The binder, an antibody Fv, covered a patch of helices and adjoining loops on a carrier domain-containing protein from Micromonospora. This surface combined exposed nonpolar side chains with several acidic residues and a lysine. All structures and outcomes described here came from computation, and no affinity was measured.

Target sequence: MPTRPELESMLTRLWSEKLNVTPIGVEDNFFALGGDSLLAADLLMDLYDRLGVEVDAAVLFLKPTIAELVDEVLAS

Starting design: VH: QVQLVQSGAEVKKPGASVKVSCKAFGYTFRNFLIHWVRQAPGQGLEWVGWIFTREGLTNYAQKFQGRVTMTRDTSISTAYMELSRLRSDDTAVYYCARAIVSVQALGIWGQGTMVTVSS VL: DIQMTQSPSSVSASVGDRVTIACRASESFIFGFNWYQQRPGKAPQLLIYALIILVSGVPSRFSGSGSGTDFTLTINSLQPEDFATYYCQQDDLLFFTFGGGTKLEIK

Predicted starting complex, target first:
């Protein structure tokens, strides 16, 4: 399992790639930056591919920041 | 294999409450929402709400707000739906369901629990 | 609050026919659109998700299409086992709305 800084770095890169936005802060809201359900699904598939972690897509809607998603991954 | 198994049929009188259980197998229970969907005889599907099983956070359809309570026990991977102040038009099959991976399409369904409300 | 209107409410067709079922959303949305099949006495089963993607094991005679507010399910060369009720559903990640259903009866 990656550390918190490693997860934040990885998710920051993934978010920047999916949203085509820089810079990305760990408190930025995925949907406020232009995210949608298709990008969310793609992001969560990438997370599964890299870490083997399955997370309900609705969790990103409820917890839409990198910091919050890292909390969910580490709590897995 | 991923599976949801529900409690048995219930017969209730108007004004009573019913609590339906939904036990999960074959996946990490705390990582997914459990949805509840009901279907009155001869009628369509009606979404009741969901519970996020890790934290117990719930979201209910407006029609059920104030009468439905969803809970869970993570130690036994079981979600519950309680409906209070039952009326005859609450007679329905109640399903629990879970989304498939990465999207909110409901691909895993319990077998359903018939709740009959009659005087 | 998005409402889903399905049409027709029922249809009679023969084995081998092509059947099209329509679903209309009350407004455009950016989240998922799914189709379910329900056989009598059984729980619903997911048939199509993300508008067009067939669930593994679903026959290729089923297809989904649509854009904006108008969506369709098509069954080519209807088989006896396709006799069921079909539901469309939108998800906005927090709230879920089903169409009223279309009952497919075999003539």
């Amino acid at each position: 399992m990656p550390t918190r800084p490693e997860l934040e770095s990885m998710l920051t890169r993934l978010w920047s790639e999916k949203l085509n936005v820089t810079p990305i802060g760990v408190e930025d809201n995925f949907f406020a930056l232009g995210g949608d359900s298709l990008l969310a699904a793609d992001l969560l598939m990438d997370l599964y591919d890299r870490l083997g972690v399955e997370v309900d897509a609705a969790v990103l809607f409820l917890k839409p920041t990198i910091a919050e998603l890292v909390d969910e991954v580490l709590a897995s | 294999q991923v599976q949801l198994v529900q409690s048995g049929a219930e017969v209730k009188k108007p004004g009573a409450s019913v609590k339906v259980s939904c036990k999960a197998f074959g996946y990490t229970f705390r990582n997914f929402l459990i949805h509840w969907v009901r279907q009155a005889p001869g009628q369509g599907l009606e979404w009741v709400g969901w519970i996020f099983t890790r934290e117990g956070l719930t979201n209910y359809a407006q029609k059920f707000q104030g009468r439905v309570t969803m809970t869970r026990d993570t130690s036994i991977s079981t979600a519950y739906m309680e409906l209070s102040r039952l009326r005859s038009d609450d007679t329905a099959v109640y399903y629990c369901a879970r989304a498939i991976v990465s999207v909110q399409a409901l691909g895993i369904w319990g077998q359903g629990t018939m709740v009959t409300v009659s005087s | 609050d998005i409402q889903m209107t399905q049409s027709p409410s029922s249809v009679s067709a023969s084995v081998g026919d092509r059947v099209t079922i329509a679903c209309r959303a009350s407004e455009s949305f950016i989240f998922g659109f799914n189709w379910y099949q329900q056989r009598p006495g059984k729980a619903p089963q997911l048939l199509i998700y993300a508008l067009i993607i067939l669930v593994s094991g679903v026959p290729s005679r089923f297809s989904g299409s649509g854009s904006g507010t108008d969506f369709t399910l098509t069954i080519n060369s209807l088989q006896p086992e396709d006799f069921a009720t079909y539901y469309c559903q939108q998800d906005d990640l927090l709230f879920f709305t089903f169409g009223g259903g279309t009952k497919l009866e075999i003539k």

Numbering runs sequentially along each chain, and binder residues are marked heavy or light. Each design was compared with the baseline, meaning the best design up to that point.

## Design 1

Heavy p.Trp50Met, in CDR-H2, ranked lower than the starting design. The tryptophan had rested against target Leu62, whereas the methionine variant could not be placed reliably. A thin, flexible side chain probably covered the leucine less well than a broad, rigid ring.

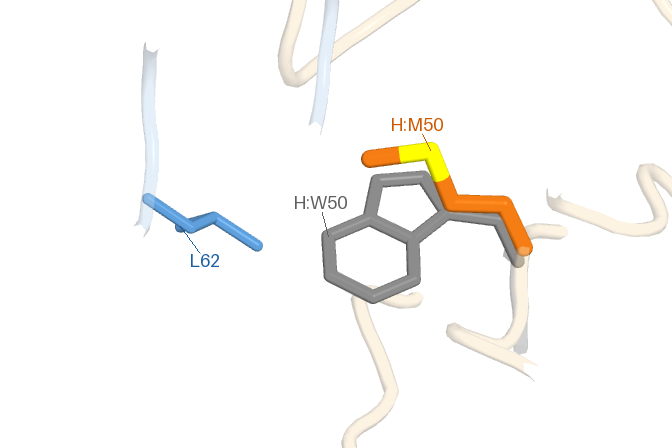
Heavy p.Trp50Met is shown near target Leu62, with the old side chain in gray, the new one in orange and the target residue in blue. Each close-up shows one of several predicted models, with close polar atoms joined by dashes; some don't hold up in repeat predictions, and the text doesn't count them.

## Design 2

Computed binding went down with heavy p.Phe32Tyr, in CDR-H1. The phenylalanine had packed against target Glu54 and Asp56, and with tyrosine the modelled complex became uncertain. Tyrosine adds only a hydroxyl, which suggested little tolerance here for extra size or polarity.

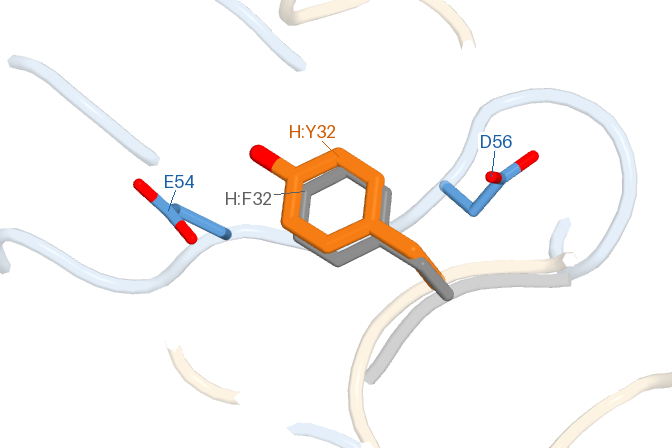
Heavy p.Phe32Tyr is shown with target Glu54 and Asp56.

## Design 3

The design carrying heavy p.Glu55Ile, in CDR-H2, was predicted to bind more weakly. The glutamate had formed a salt bridge with target Lys63 while lying near the like charge of target Glu72. No dependable structure emerged for isoleucine, but losing the bridge plausibly cost more than relieving the repulsion gained.

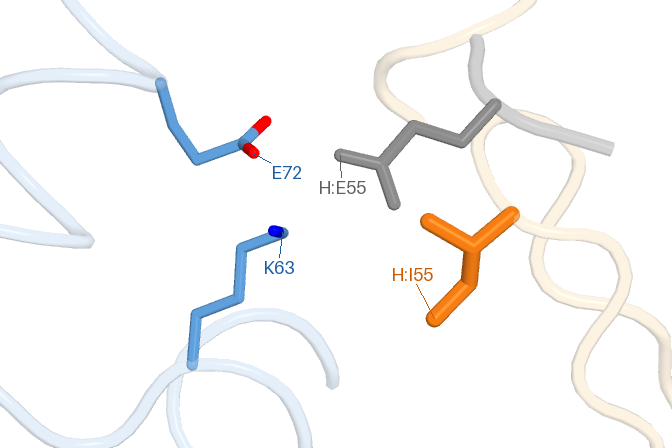
Heavy p.Glu55Ile appears beside target Lys63 and Glu72.

## Design 4

Heavy p.Leu33Tyr, in CDR-H1, ranked lower. The leucine had lain against target Asp56 and Ala58, with its backbone hydrogen-bonded to that aspartate. The variant's contacts were unresolved, but an aromatic ring may have been too bulky where the backbone approached the target so closely.

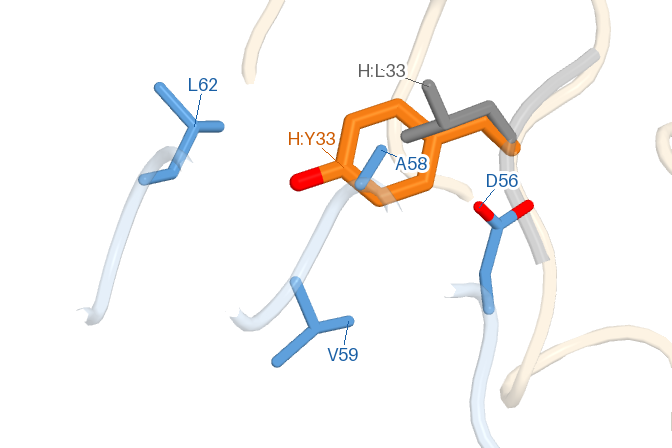
Heavy p.Leu33Tyr is drawn with target Asp56, Ala58, Val59 and Leu62.

## Design 5

With heavy p.Glu55Arg, computed binding went down. Arginine could in principle have paired with target Glu72, but it gave up the salt bridge to target Lys63, and no reliable binding arrangement was found. Together with the isoleucine result, this pointed to a need for negative charge opposite the lysine.

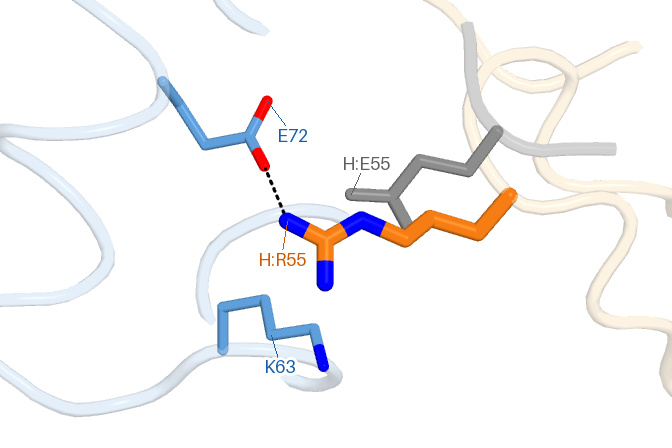
Heavy p.Glu55Arg is shown with target Lys63 and Glu72.

## Design 6

Light p.Phe31Tyr, in CDR-L1, left computed binding essentially unchanged. Phenylalanine had contacted target Ser37 and Phe61. Tyrosine stayed against the serine and gained a backbone hydrogen bond to it, but no longer packed against target Phe61. The gain and loss may have cancelled, and the substitution was not kept.

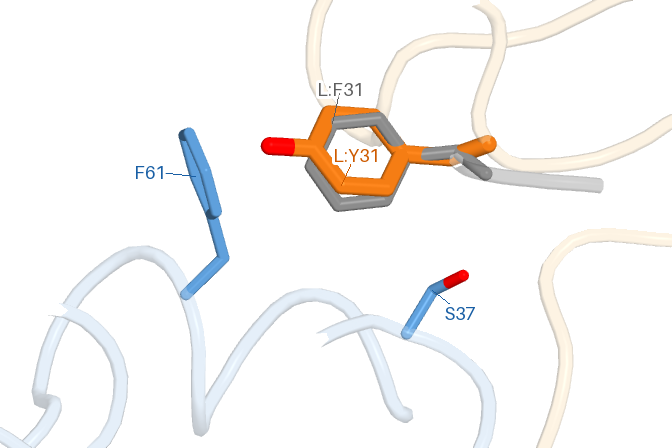
Light p.Phe31Tyr appears with target Ser37 and Phe61.

## Design 7

Heavy p.Gln104Asp, in CDR-H3, ranked about level with the baseline and was not carried forward. A hydrogen bond to target Asp56 gave way to a negative charge close to that same acid. Such an exchange would normally be unfavorable, so the contacts did not explain the result.

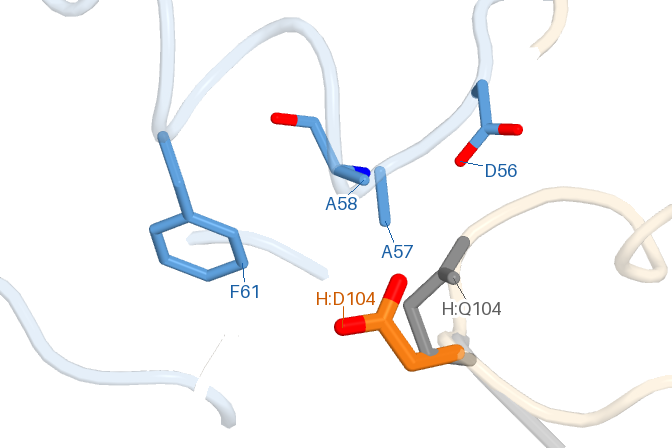
Heavy p.Gln104Asp is drawn with target Asp56, Ala57, Ala58 and Phe61.

## Design 8

Computed binding held steady with heavy p.Arg30Ile, in CDR-H1. Arginine had hydrogen-bonded to the backbone of target Ala75, while isoleucine only grazed target Glu72 and Ala75. Elsewhere, heavy Thr28 gained contact with target Ser76, and heavy Leu57 lost contact with target Leu62. The hydrogen bond appeared dispensable, but the baseline kept its arginine.

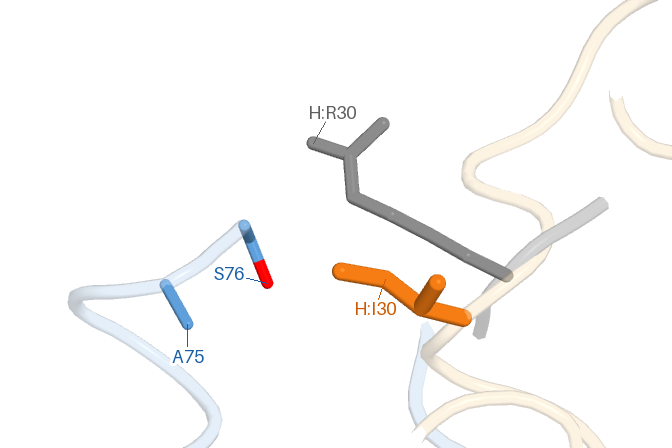
Heavy p.Arg30Ile is shown near target Ala75 and Ser76.

## Design 9

The heavy p.Phe32Arg variant was predicted to bind more weakly. A positive charge might have seemed a good match for target Glu54 and Asp56, yet the model could not settle on a complex. The flat ring's fit against these residues probably mattered more than complementing their charge.

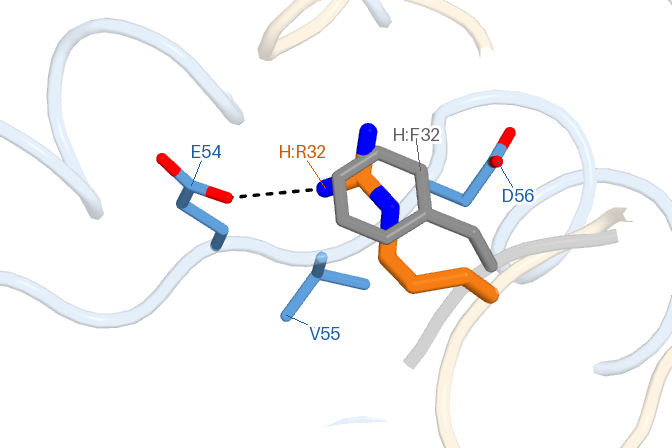
Heavy p.Phe32Arg appears with target Glu54, Val55 and Asp56.

## Design 10

Heavy p.Arg54Tyr, in CDR-H2, made no clear difference to the ranking and was set aside. The salt bridge with target Glu72 was reduced to a glancing contact. Meanwhile, heavy Arg30 gained a hydrogen bond to the backbone of target Glu72 and packing against target Ala75, heavy Asn31 met target Val55, and heavy Glu55 no longer lay close to target Glu72. These adjustments may have offset the lost bridge.

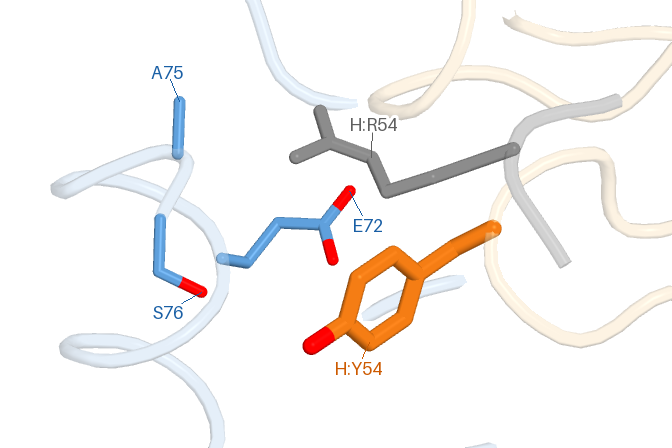
Heavy p.Arg54Tyr is drawn with target Glu72, Ala75 and Ser76.

## Design 11

With light p.Ile30Phe, in CDR-L1, predicted binding stayed about the same, and the baseline stood. Isoleucine had only brushed target Ser37, and phenylalanine made no consistent contact. The position seemed too peripheral for either side chain to contribute much.

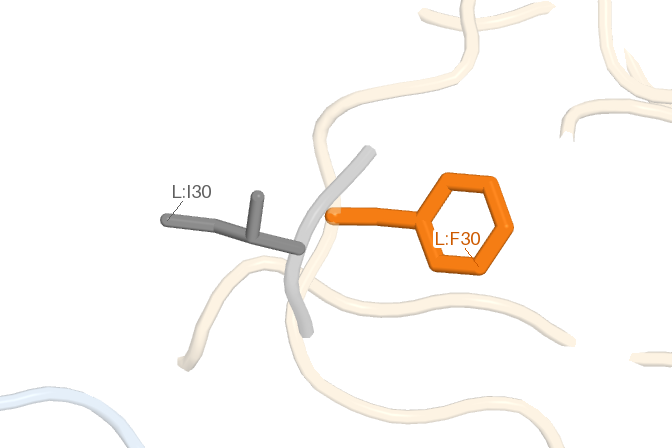
Light p.Ile30Phe is shown with the old binder laid onto the new pose and no target residue close enough to draw.

## Design 12

Heavy p.Phe32His ranked lower. The packing against target Glu54 and Asp56 was replaced by a model too uncertain to interpret. Histidine, tyrosine and arginine differ in size but are all more polar than phenylalanine, so a preference for a nonpolar ring was the simplest reading.

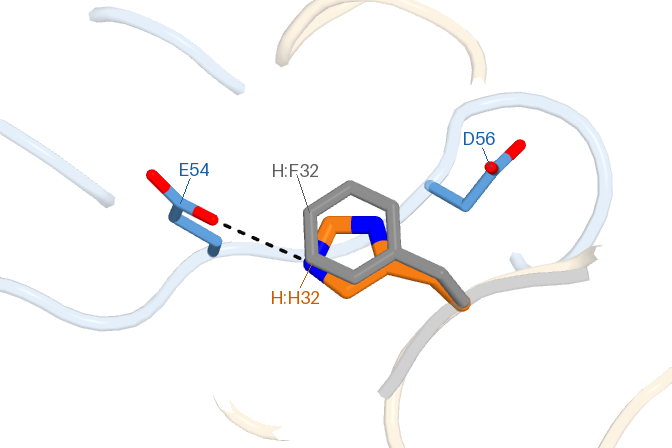
Heavy p.Phe32His appears beside target Glu54 and Asp56.

## Design 13

Computed binding went down with heavy p.Leu33Ile. Leucine's contacts with target Asp56 and Ala58 could not be confirmed for its isomer, whose placement was doubtful. Isoleucine branches closer to the backbone and may have crowded the hydrogen bond there. As with tyrosine, shape was the likely problem.

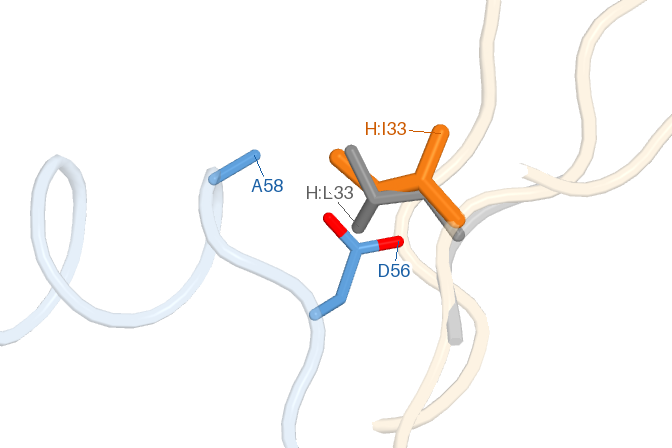
Heavy p.Leu33Ile is shown with target Asp56 and Ala58.

## Design 14

Light p.Gly32His, in CDR-L1, ranked on a par with the baseline and was not retained. Glycine had made no lasting contact, whereas histidine packed against target Ser37 and hydrogen-bonded to it. A bond to an exposed serine may have done little more than replace one to water.

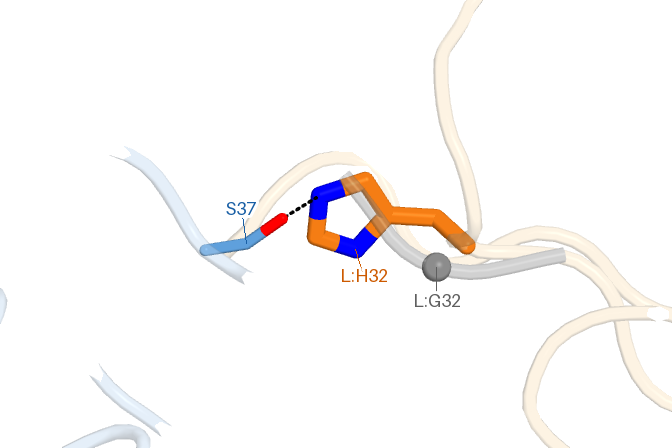
Light p.Gly32His is drawn next to target Ser37.

## Design 15

The design with heavy p.Ser102Tyr, in CDR-H3, was predicted to bind far more tightly and became the baseline. Serine had reached only target Met45, while tyrosine lay across target Ala41, Leu44 and Met45. These residues formed a nonpolar face of a helix, and covering it with a large ring probably accounted for the gain.

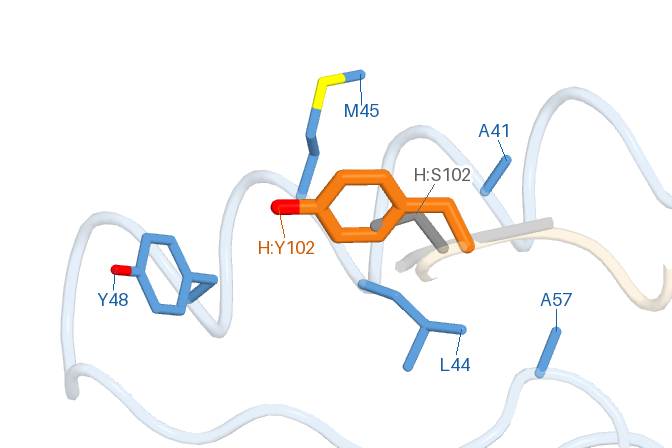
Heavy p.Ser102Tyr appears with target Ala41, Leu44, Met45, Tyr48 and Ala57.

## Design 16

Heavy p.Val101Tyr, in CDR-H3, left computed binding about level with the new baseline and was not kept. In that baseline, valine made only marginal contact with target Glu54. Tyrosine packed against target Met45, Tyr48 and Glu54 and formed a backbone-to-backbone hydrogen bond with target Ala57. However, heavy Tyr102 lost its contact with target Leu44, suggesting that the adjacent rings competed for room.

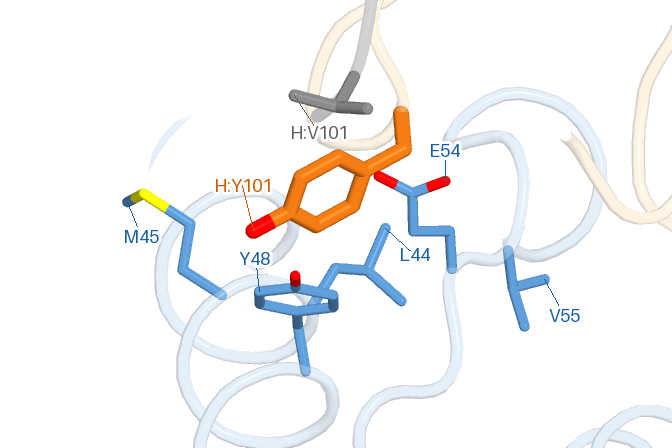
Heavy p.Val101Tyr is shown with target Leu44, Met45, Tyr48, Glu54 and Val55.

## Design 17

With heavy p.Phe52Tyr, in CDR-H2, computed binding went up, and the substitution was kept. In the baseline, phenylalanine lay against target Val59 and Glu72. Tyrosine preserved that packing and added a hydrogen bond to the glutamate. The likely benefit was a hydroxyl that found a charged partner at no cost to the ring's contacts.

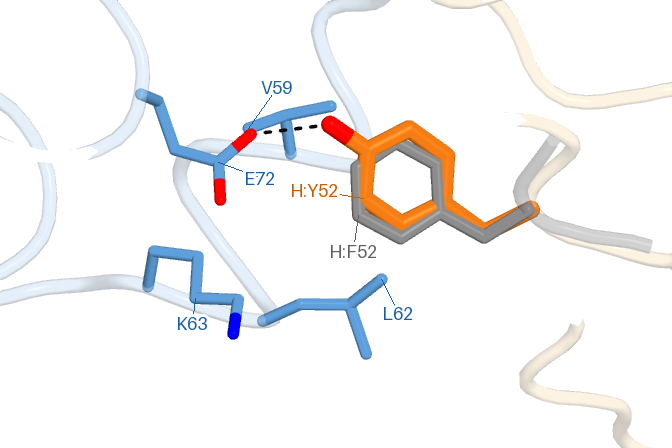
Heavy p.Phe52Tyr is drawn with target Val59, Leu62, Lys63 and Glu72.

## Preferences of the target surface

The best design overall carried heavy p.Phe52Tyr + p.Ser102Tyr. It ranked far higher than the starting design, and its interface was predicted with confidence.

Final design: VH: QVQLVQSGAEVKKPGASVKVSCKAFGYTFRNFLIHWVRQAPGQGLEWVGWIYTREGLTNYAQKFQGRVTMTRDTSISTAYMELSRLRSDDTAVYYCARAIVYVQALGIWGQGTMVTVSS VL: DIQMTQSPSSVSASVGDRVTIACRASESFIFGFNWYQQRPGKAPQLLIYALIILVSGVPSRFSGSGSGTDFTLTINSLQPEDFATYYCQQDDLLFFTFGGGTKLEIK

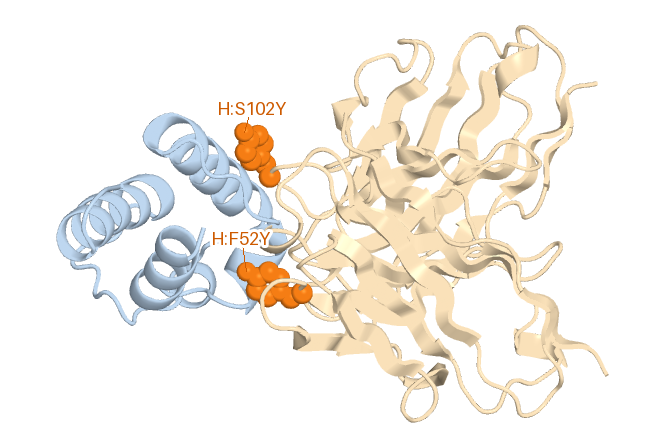
The whole final complex is shown with the target in pale blue, the binder in pale orange and the side chains of heavy p.Phe52Tyr + p.Ser102Tyr as orange spheres.

The predictions favored an interface carried mainly by the heavy chain. The largest gain came from an aromatic side chain at heavy position 102, which in the final model covered target Ala41, Leu44, Met45 and Tyr48. Heavy position 52 did best with a ring that could also hydrogen-bond to target Glu72. The predictions further favored keeping the nonpolar ring of heavy Phe32 along target Glu54 to Asp56, the shape of heavy Leu33 against target Asp56 and Ala58, the broad ring of heavy Trp50 on target Leu62, and the negative charge of heavy Glu55 opposite target Lys63.

They disfavored more polar residues at heavy position 32, a bulkier or differently branched side chain at heavy 33, methionine at heavy 50 and loss of the acid at heavy 55. The substitutions tried at heavy positions 30, 54, 101 and 104 and light positions 30 to 32 were tolerated without clear benefit. New contacts alone did not ensure tighter predicted binding, particularly when they involved only target Ser37 or displaced existing packing.